The starting design was an 85-residue minibinder that laid two helices against a YCII-related domain-containing protein from Actinomycetaceae.

Starting design: SSERRRRRLLEEAARIEAAIRRNFDEDLREVEEYIEERKREAARRGDKAEVARLERQLARNREAFQAAERWWIEQLWEGAFEAMR

Target (possibly one domain of the protein): MSTFAVIYTYDPAQTALTTEVRPRHREFLKMLFDKGALKASGPMAGGRALIVVDAESENKARELLADDPFNKAGVLANVEIAEWTVIYGPWA

The predicted pose of the binder on its target:
């Protein structure tokens, strides 16, 4: 089990669709948070979001987030995923 | 006509703006409920420092959500005005 930092970059040309899908995306993240897989999430400046998840591998993190309604709707211009070694933090 | 197209684009953008504001209002309400529950727990154990920390966190969260909301509304209208040309 490892921790992954995921950065979504939204596509502003898809603002209408992103807005429509956002409630379902919120429910998806809430479900992951309640199950303990999501450790943190929130908006970042410049139309981005940070999502922190635990997964067995980067491939498993990608599989987990493939079910995100934002990914299914194709509203993300970019998704960055990297394993993150936590040195300082409330879950370290 | 050009006038009808412009009117439709303005009406659609206004509809989406209202939806953006509703989405952020709903998200903020959930964060506030979560933080208030944590504050009640800390208060029950007498942890005044944690209550104060959570109040500051809520203020920062409100600011962050407002900034994100503004960014989305700006992107919406920039796109709408571009489409009207």
């Amino acid at each position: 089990m490892s921790t992954f930092a995921v950065i979504y970059t939204y596509d502003p040309a898809q603002t209408a669709l992103t807005t429509e899908v956002r409630p379902r995306h919120r429910e998806f993240l809430k479900m992951l948070f309640d199950k303990g897989a999501l450790k943190a999430s929130g908006p970042m400046a410049g139309g981005r979001a940070l999502i922190v998840v635990d997964a067995e591998s980067e491939n498993k993190a990608r599989e987990l987030l493939a079910d995100d309604p934002f990914n299914k709707a194709g509203v993300l211009a970019n998704v960055e995923i990297a394993e993150w070694t936590v040195i300082y933090g409330p879950w370290a | 006509s050009s006038e009808r197209r412009r009117r439709r684009l303005l009406e659609e953008a206004a509809r989406i703006e209202a939806a953006i504001r509703r989405n952020f209002d709903e998200d903020l309400r959930e964060v506030e409920e979560y933080i208030e529950e944590r504050k009640r727990e800390a208060a029950r154990r007498g942890d005044k420092a944690e209550v104060a920390r959570l109040e500051r966190q809520l203020a920062r969260n409100r600011e962050a959500f407002q900034a994100a909301e503004r960014w989305w509304i700006e992107q919406l209208w920039e796109g709408a005005f571009e489409a009207m040309r």

Binder helix 1 followed a largely helical stretch of the target from A16 to F33, with acidic side chains facing target R22 and R26. Helix 2 reached target Y10, P12, T15, T18, P43 and the G46–G47 loop. All structures and binding changes described here came from computational prediction, and none was measured.

The first variant, Q75->L, replaced a helix 2 glutamine resting on target P12. Once the swap was made, the predicted interaction weakened. Leucine still met P12, but the salt bridges from binder D27 to target R22 and from binder E30 to target R26 disappeared, suggesting a shift in how the binder sat.

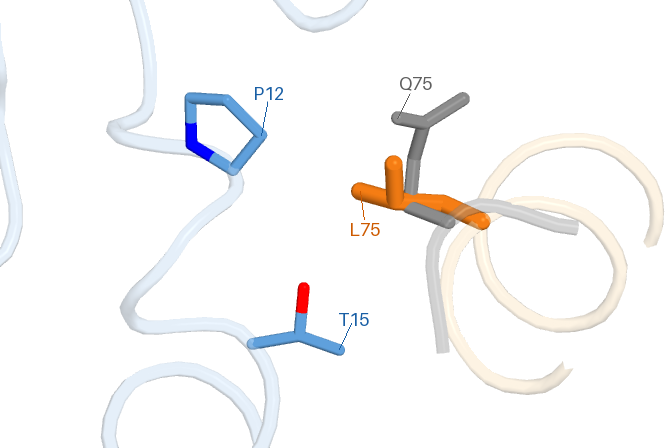
Q75->L near target P12 and T15, with the old side chain gray, the new one orange and target residues blue. Dashes in these pictures mark polar contacts in a single prediction; only those that persist from model to model count as bonds in the text.

I20->L changed a helix 1 isoleucine lying against target T19. With this swap, the binder was predicted to bind less strongly. Leucine kept the contact, but binder D27 lost its bridge to target R22, perhaps because the different branching nudged the helix.

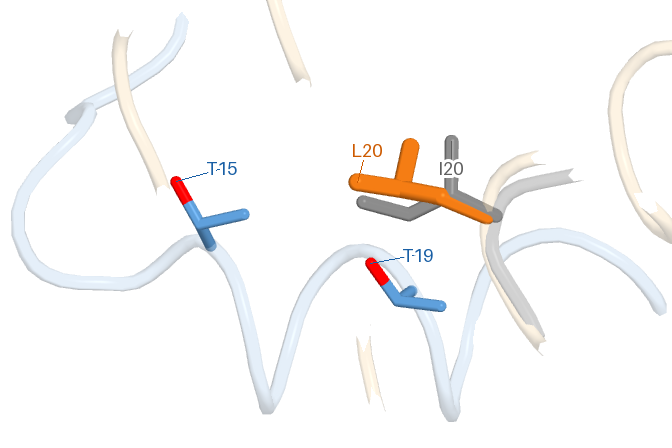
I20->L beside target T15 and T19.

I16->Y + N23->Y + W71->T involved both helices. Binder I16 had touched target A16 and T19, N23 had hydrogen-bonded to the target T19 backbone while leaning on R22 and P23, and W71 had covered target G46 and G47. Were the binder to take on these swaps, the expected result would be a large loss of binding. No reliable bound arrangement emerged, and the loss could not be assigned to any one swap.

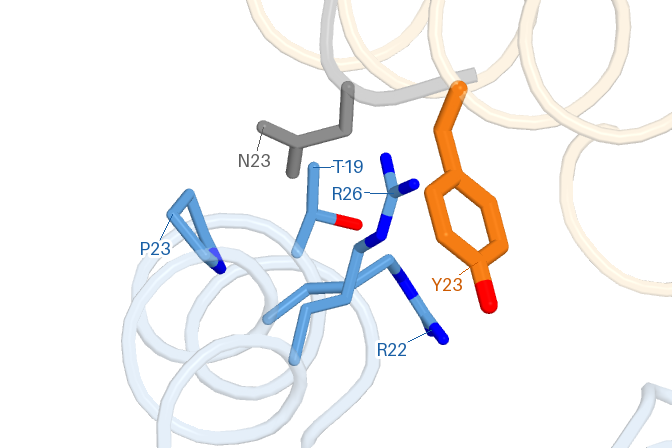
N23->Y among target T19, R22, P23 and R26.

W71->K changed only the helix 2 tryptophan over target G46 and G47. Once lysine was in place, the modelled interaction was severely undermined, and the binder's placement became uncertain. Glycines leave their backbone accessible to a broad, flat ring, for which a flexible, charged chain was probably a poor substitute.

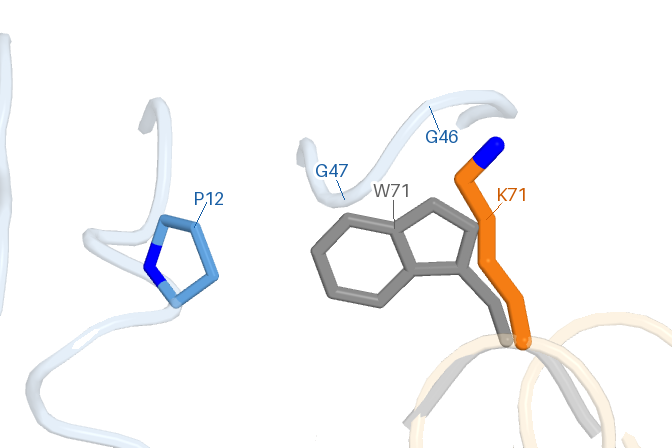
W71->K, laid onto the earlier design's pose, near target P12, G46 and G47.

W72->Q replaced the neighbouring tryptophan, which nestled against target Y10, T15 and T18. Edited this way, the binder was expected to hold the target less tightly. Glutamine only grazed target T15, T18, T19 and R22, and binder F24 came away from R22. The smaller, polar side chain apparently left this site underfilled.

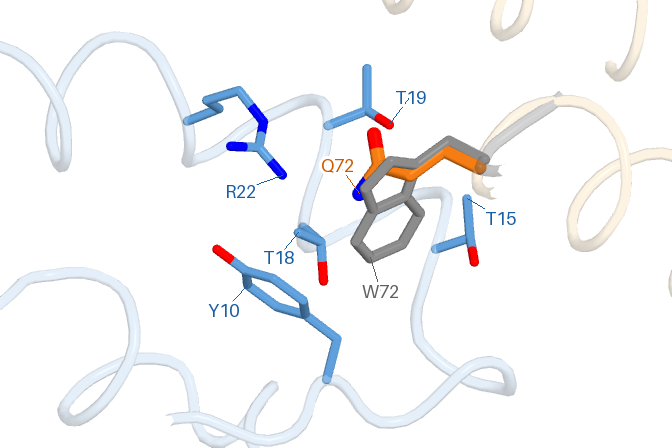
W72->Q with target Y10, T15, T18, T19 and R22.

I20->T + N23->Y + W71->L altered the isoleucine on target T19, the asparagine bonded to that residue's backbone, and the tryptophan on the target's glycine loop. Taking on all three brought a steep fall in predicted binding, with no dependable docking. Losing the W71 ring may have been enough, though the other swaps could have contributed.

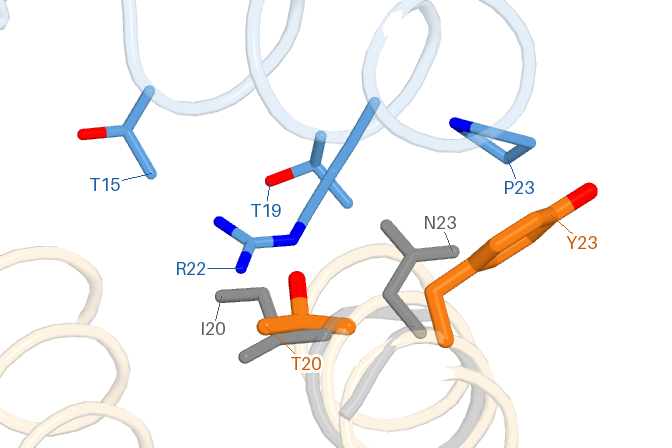
N23->Y and I20->T, laid onto the earlier design's pose, near target T15, T19, R22 and P23.

I16->L + A67->E + W72->Q changed the isoleucine on target A16 and T19, a helix 2 alanine without a regular partner, and the tryptophan against target Y10, T15 and T18. Once these were made, the computed interaction was far weaker, and the binder could not be placed reliably. The drop exceeded that for W72->Q alone, so one or both added swaps probably did further harm.

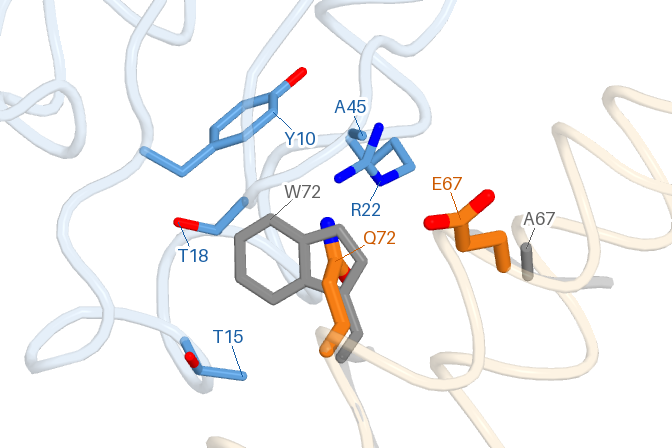
W72->Q and A67->E near target Y10, T15, T18, R22 and A45.

V31->A trimmed a helix 1 valine that had no consistent contact with the target. With alanine there, the binder was predicted to bind more strongly, and this variant became the parent sequence. Alanine made no lasting contact either, so the contacts did not explain the gain. Its greater preference for helices may have helped.

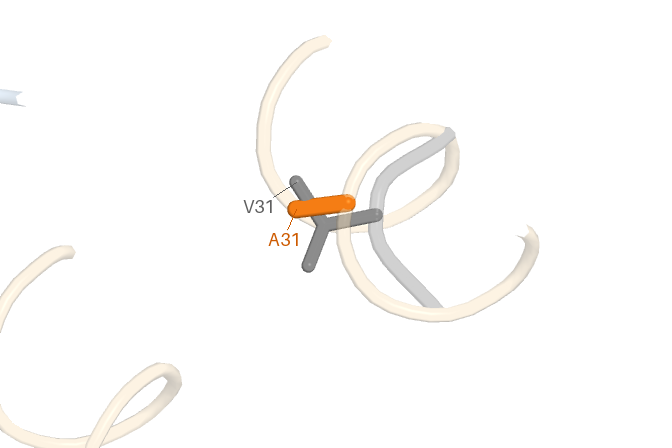
V31->A, with no target residue close enough to draw.

E30->G removed a helix 1 glutamate that lay against target R26 and formed a salt bridge with it. Were the binder to adopt it, essentially no change in binding would be expected, and the parent sequence stayed as it was. Glycine did not engage the target, which suggested that this bridge was dispensable, perhaps because binder D27 also paired with R26.

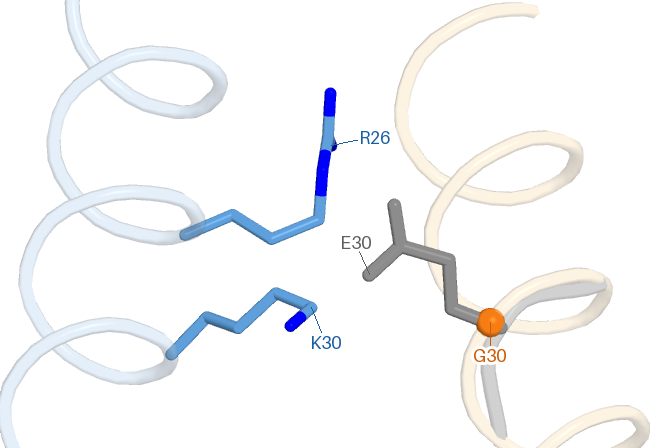
E30->G facing target R26 and K30.

E26->K + D27->F + E30->D changed three helix 1 acids that all bridged to target R26 in the parent sequence, with D27 also reaching target R22. Once they were swapped, the predicted interaction fell sharply and no trustworthy pose remained. Removing two negative charges and adding a positive one opposite arginines was a likely cause, though no swap was isolated.

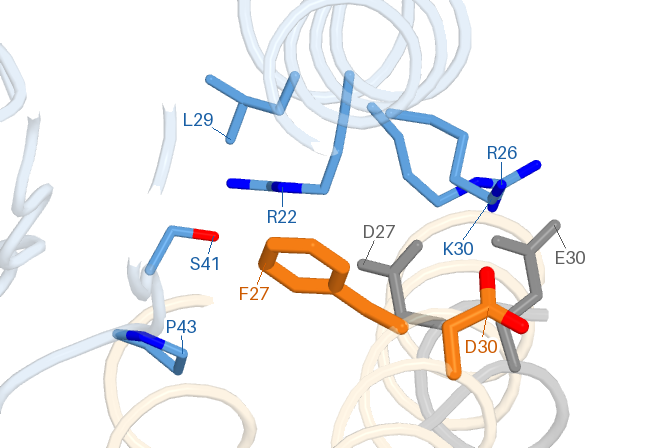
D27->F and E30->D with target R22, R26, L29, K30, S41 and P43.

I20->A shortened the isoleucine on target T19. So edited, the binder was predicted to bind much less strongly. Alanine hardly reached T19, and binder Q75 lost hold of target P12. Together with the leucine variant, this implied that both the bulk and the shape of isoleucine mattered.

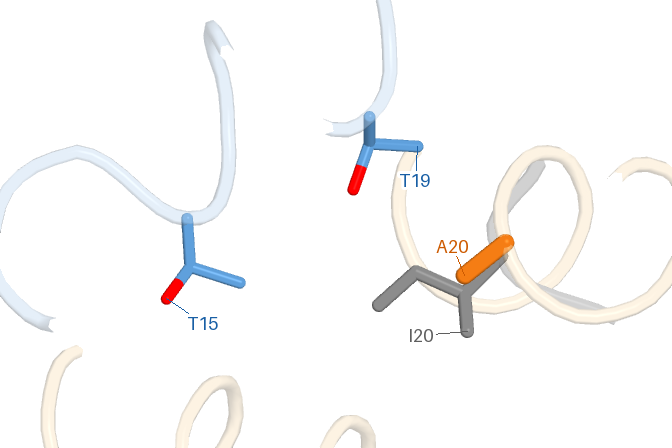
I20->A beside target T15 and T19.

E11->A replaced a helix 1 glutamate with no persistent target contact. Were the binder to carry it, predicted binding would be about the same, and the swap was not kept. Alanine also stayed clear of the target, so the charge here seemed to matter little.

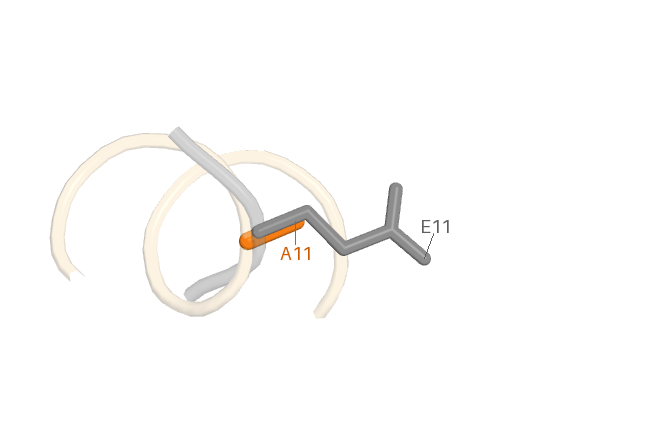
E11->A, with no target residue within drawing range.

F65->Y added a hydroxyl to a helix 2 ring that did not regularly touch the target. Once it was made, the modelled interaction strengthened, and Y65 joined A31 in the parent sequence. Tyrosine formed no stable contact either, leaving the gain unexplained at the interface.

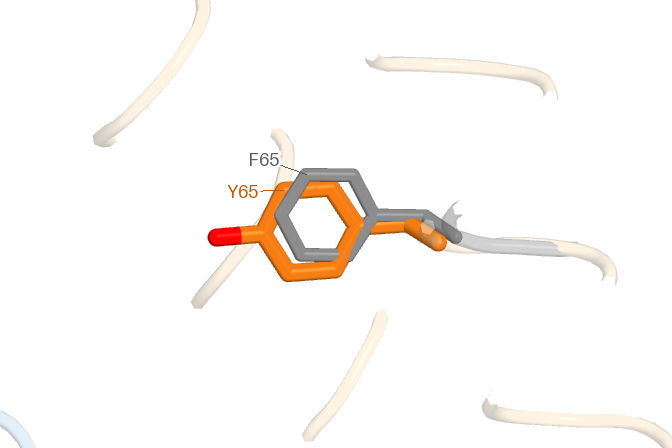
F65->Y, with no target residue near enough to show.

E26->D + E30->D + G79->N shortened two glutamates bridging to target R26 and replaced a helix 2 glycine that had no steady partner. With these swaps, the binder was expected to bind more strongly, and all three entered the parent sequence. Binder D30 bridged to both target R26 and K30, and binder N79 hydrogen-bonded to the target P12 backbone. Binder D26 only brushed R26, and binder L76 left target T15. The new polar contacts plausibly outweighed these losses, but no single swap could be credited.

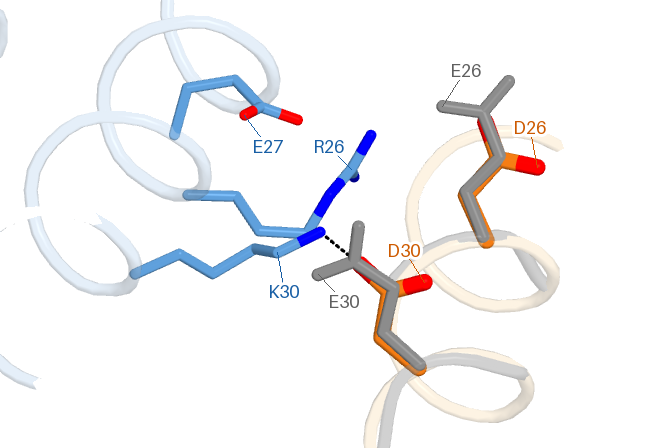
E30->D and E26->D opposite target R26, E27 and K30.

I16->K + F24->M + W72->Y changed the isoleucine on target A16 and T19, the phenylalanine on target R22, and the tryptophan on target Y10, T15 and T18. Were the binder to take them on, the predicted result would be a large loss of binding. Binder K16 kept only target A16, while M24 still met target R22. Binder Y72 touched target T15, T18 and T19 and hydrogen-bonded to R22, but missed Y10. Elsewhere, binder W71 gained target P12 and Q75 gained target T15, while binder N23 slipped off target R22 and P23 and D30 lost its bridge to target R26. The interface seemed to have settled into a poorer fit, for which any of the swaps could have been responsible.

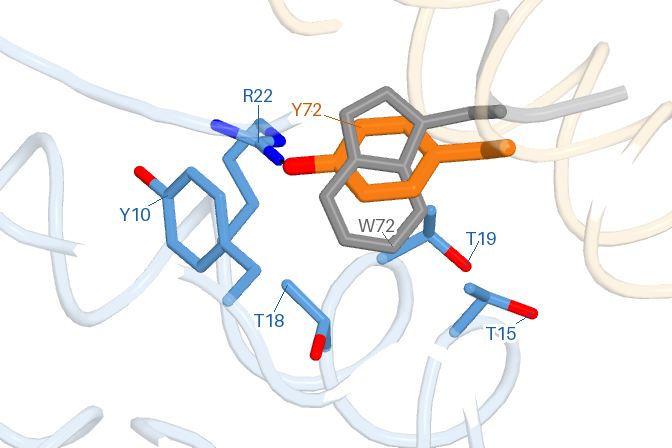
W72->Y among target Y10, T15, T18, T19 and R22.

Y34->R replaced the helix 1 tyrosine resting on target F33. Once arginine was introduced, the computed interaction weakened. It found no stable partner, and although binder D26 gained a bridge to target R26 and binder Y65 reached target P43, these apparently did not make up for the lost aromatic contact.

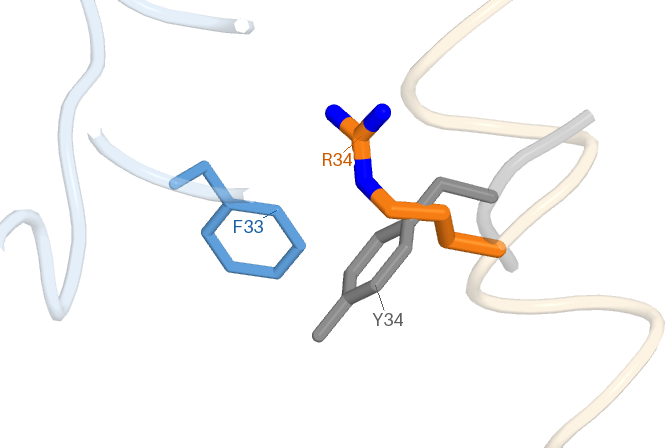
Y34->R beside target F33.

The best design overall carried E26->D + E30->D + V31->A + F65->Y + G79->N. It was predicted to bind far better than the starting design, through a confidently modelled interface.

Final design: SSERRRRRLLEEAARIEAAIRRNFDDDLRDAEEYIEERKREAARRGDKAEVARLERQLARNREAYQAAERWWIEQLWENAFEAMR

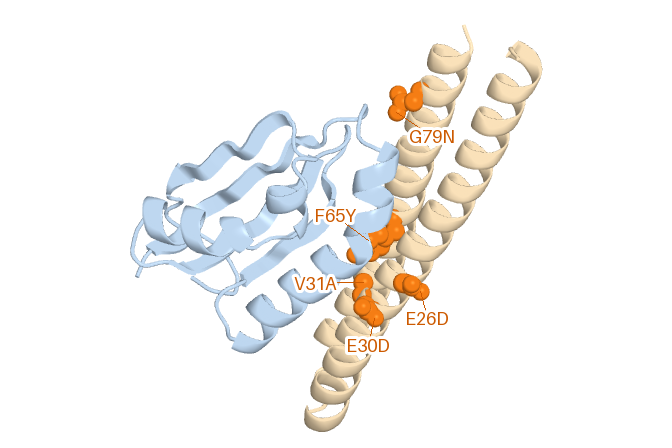
The whole final complex, with the target pale blue, the binder pale orange and side chains that differ from the start as orange spheres.

For this target, the predictions favored tryptophans at binder positions 71 and 72, the first over target G46 and G47 and the second against target Y10, T15 and T18. They also favored isoleucine at 20 on target T19, tyrosine at 34 on target F33 and glutamine at 75 on target P12. Binder I16, N23 and F24 completed the packing, although they were only changed in combinations.

The basic patch of target R22, R26 and K30 appeared to suit acids, with binder D27 pairing with both arginines. Glutamate at 30 was dispensable, while aspartates at 26 and 30 with asparagine at 79 improved predicted binding as a set. Binder A31 and Y65 each helped without steady target contact. The changes to avoid, by these predictions, were replacing either tryptophan, shrinking or reshaping I20, putting arginine at 34 or leucine at 75, and probably stripping several negative charges from opposite the target's arginines.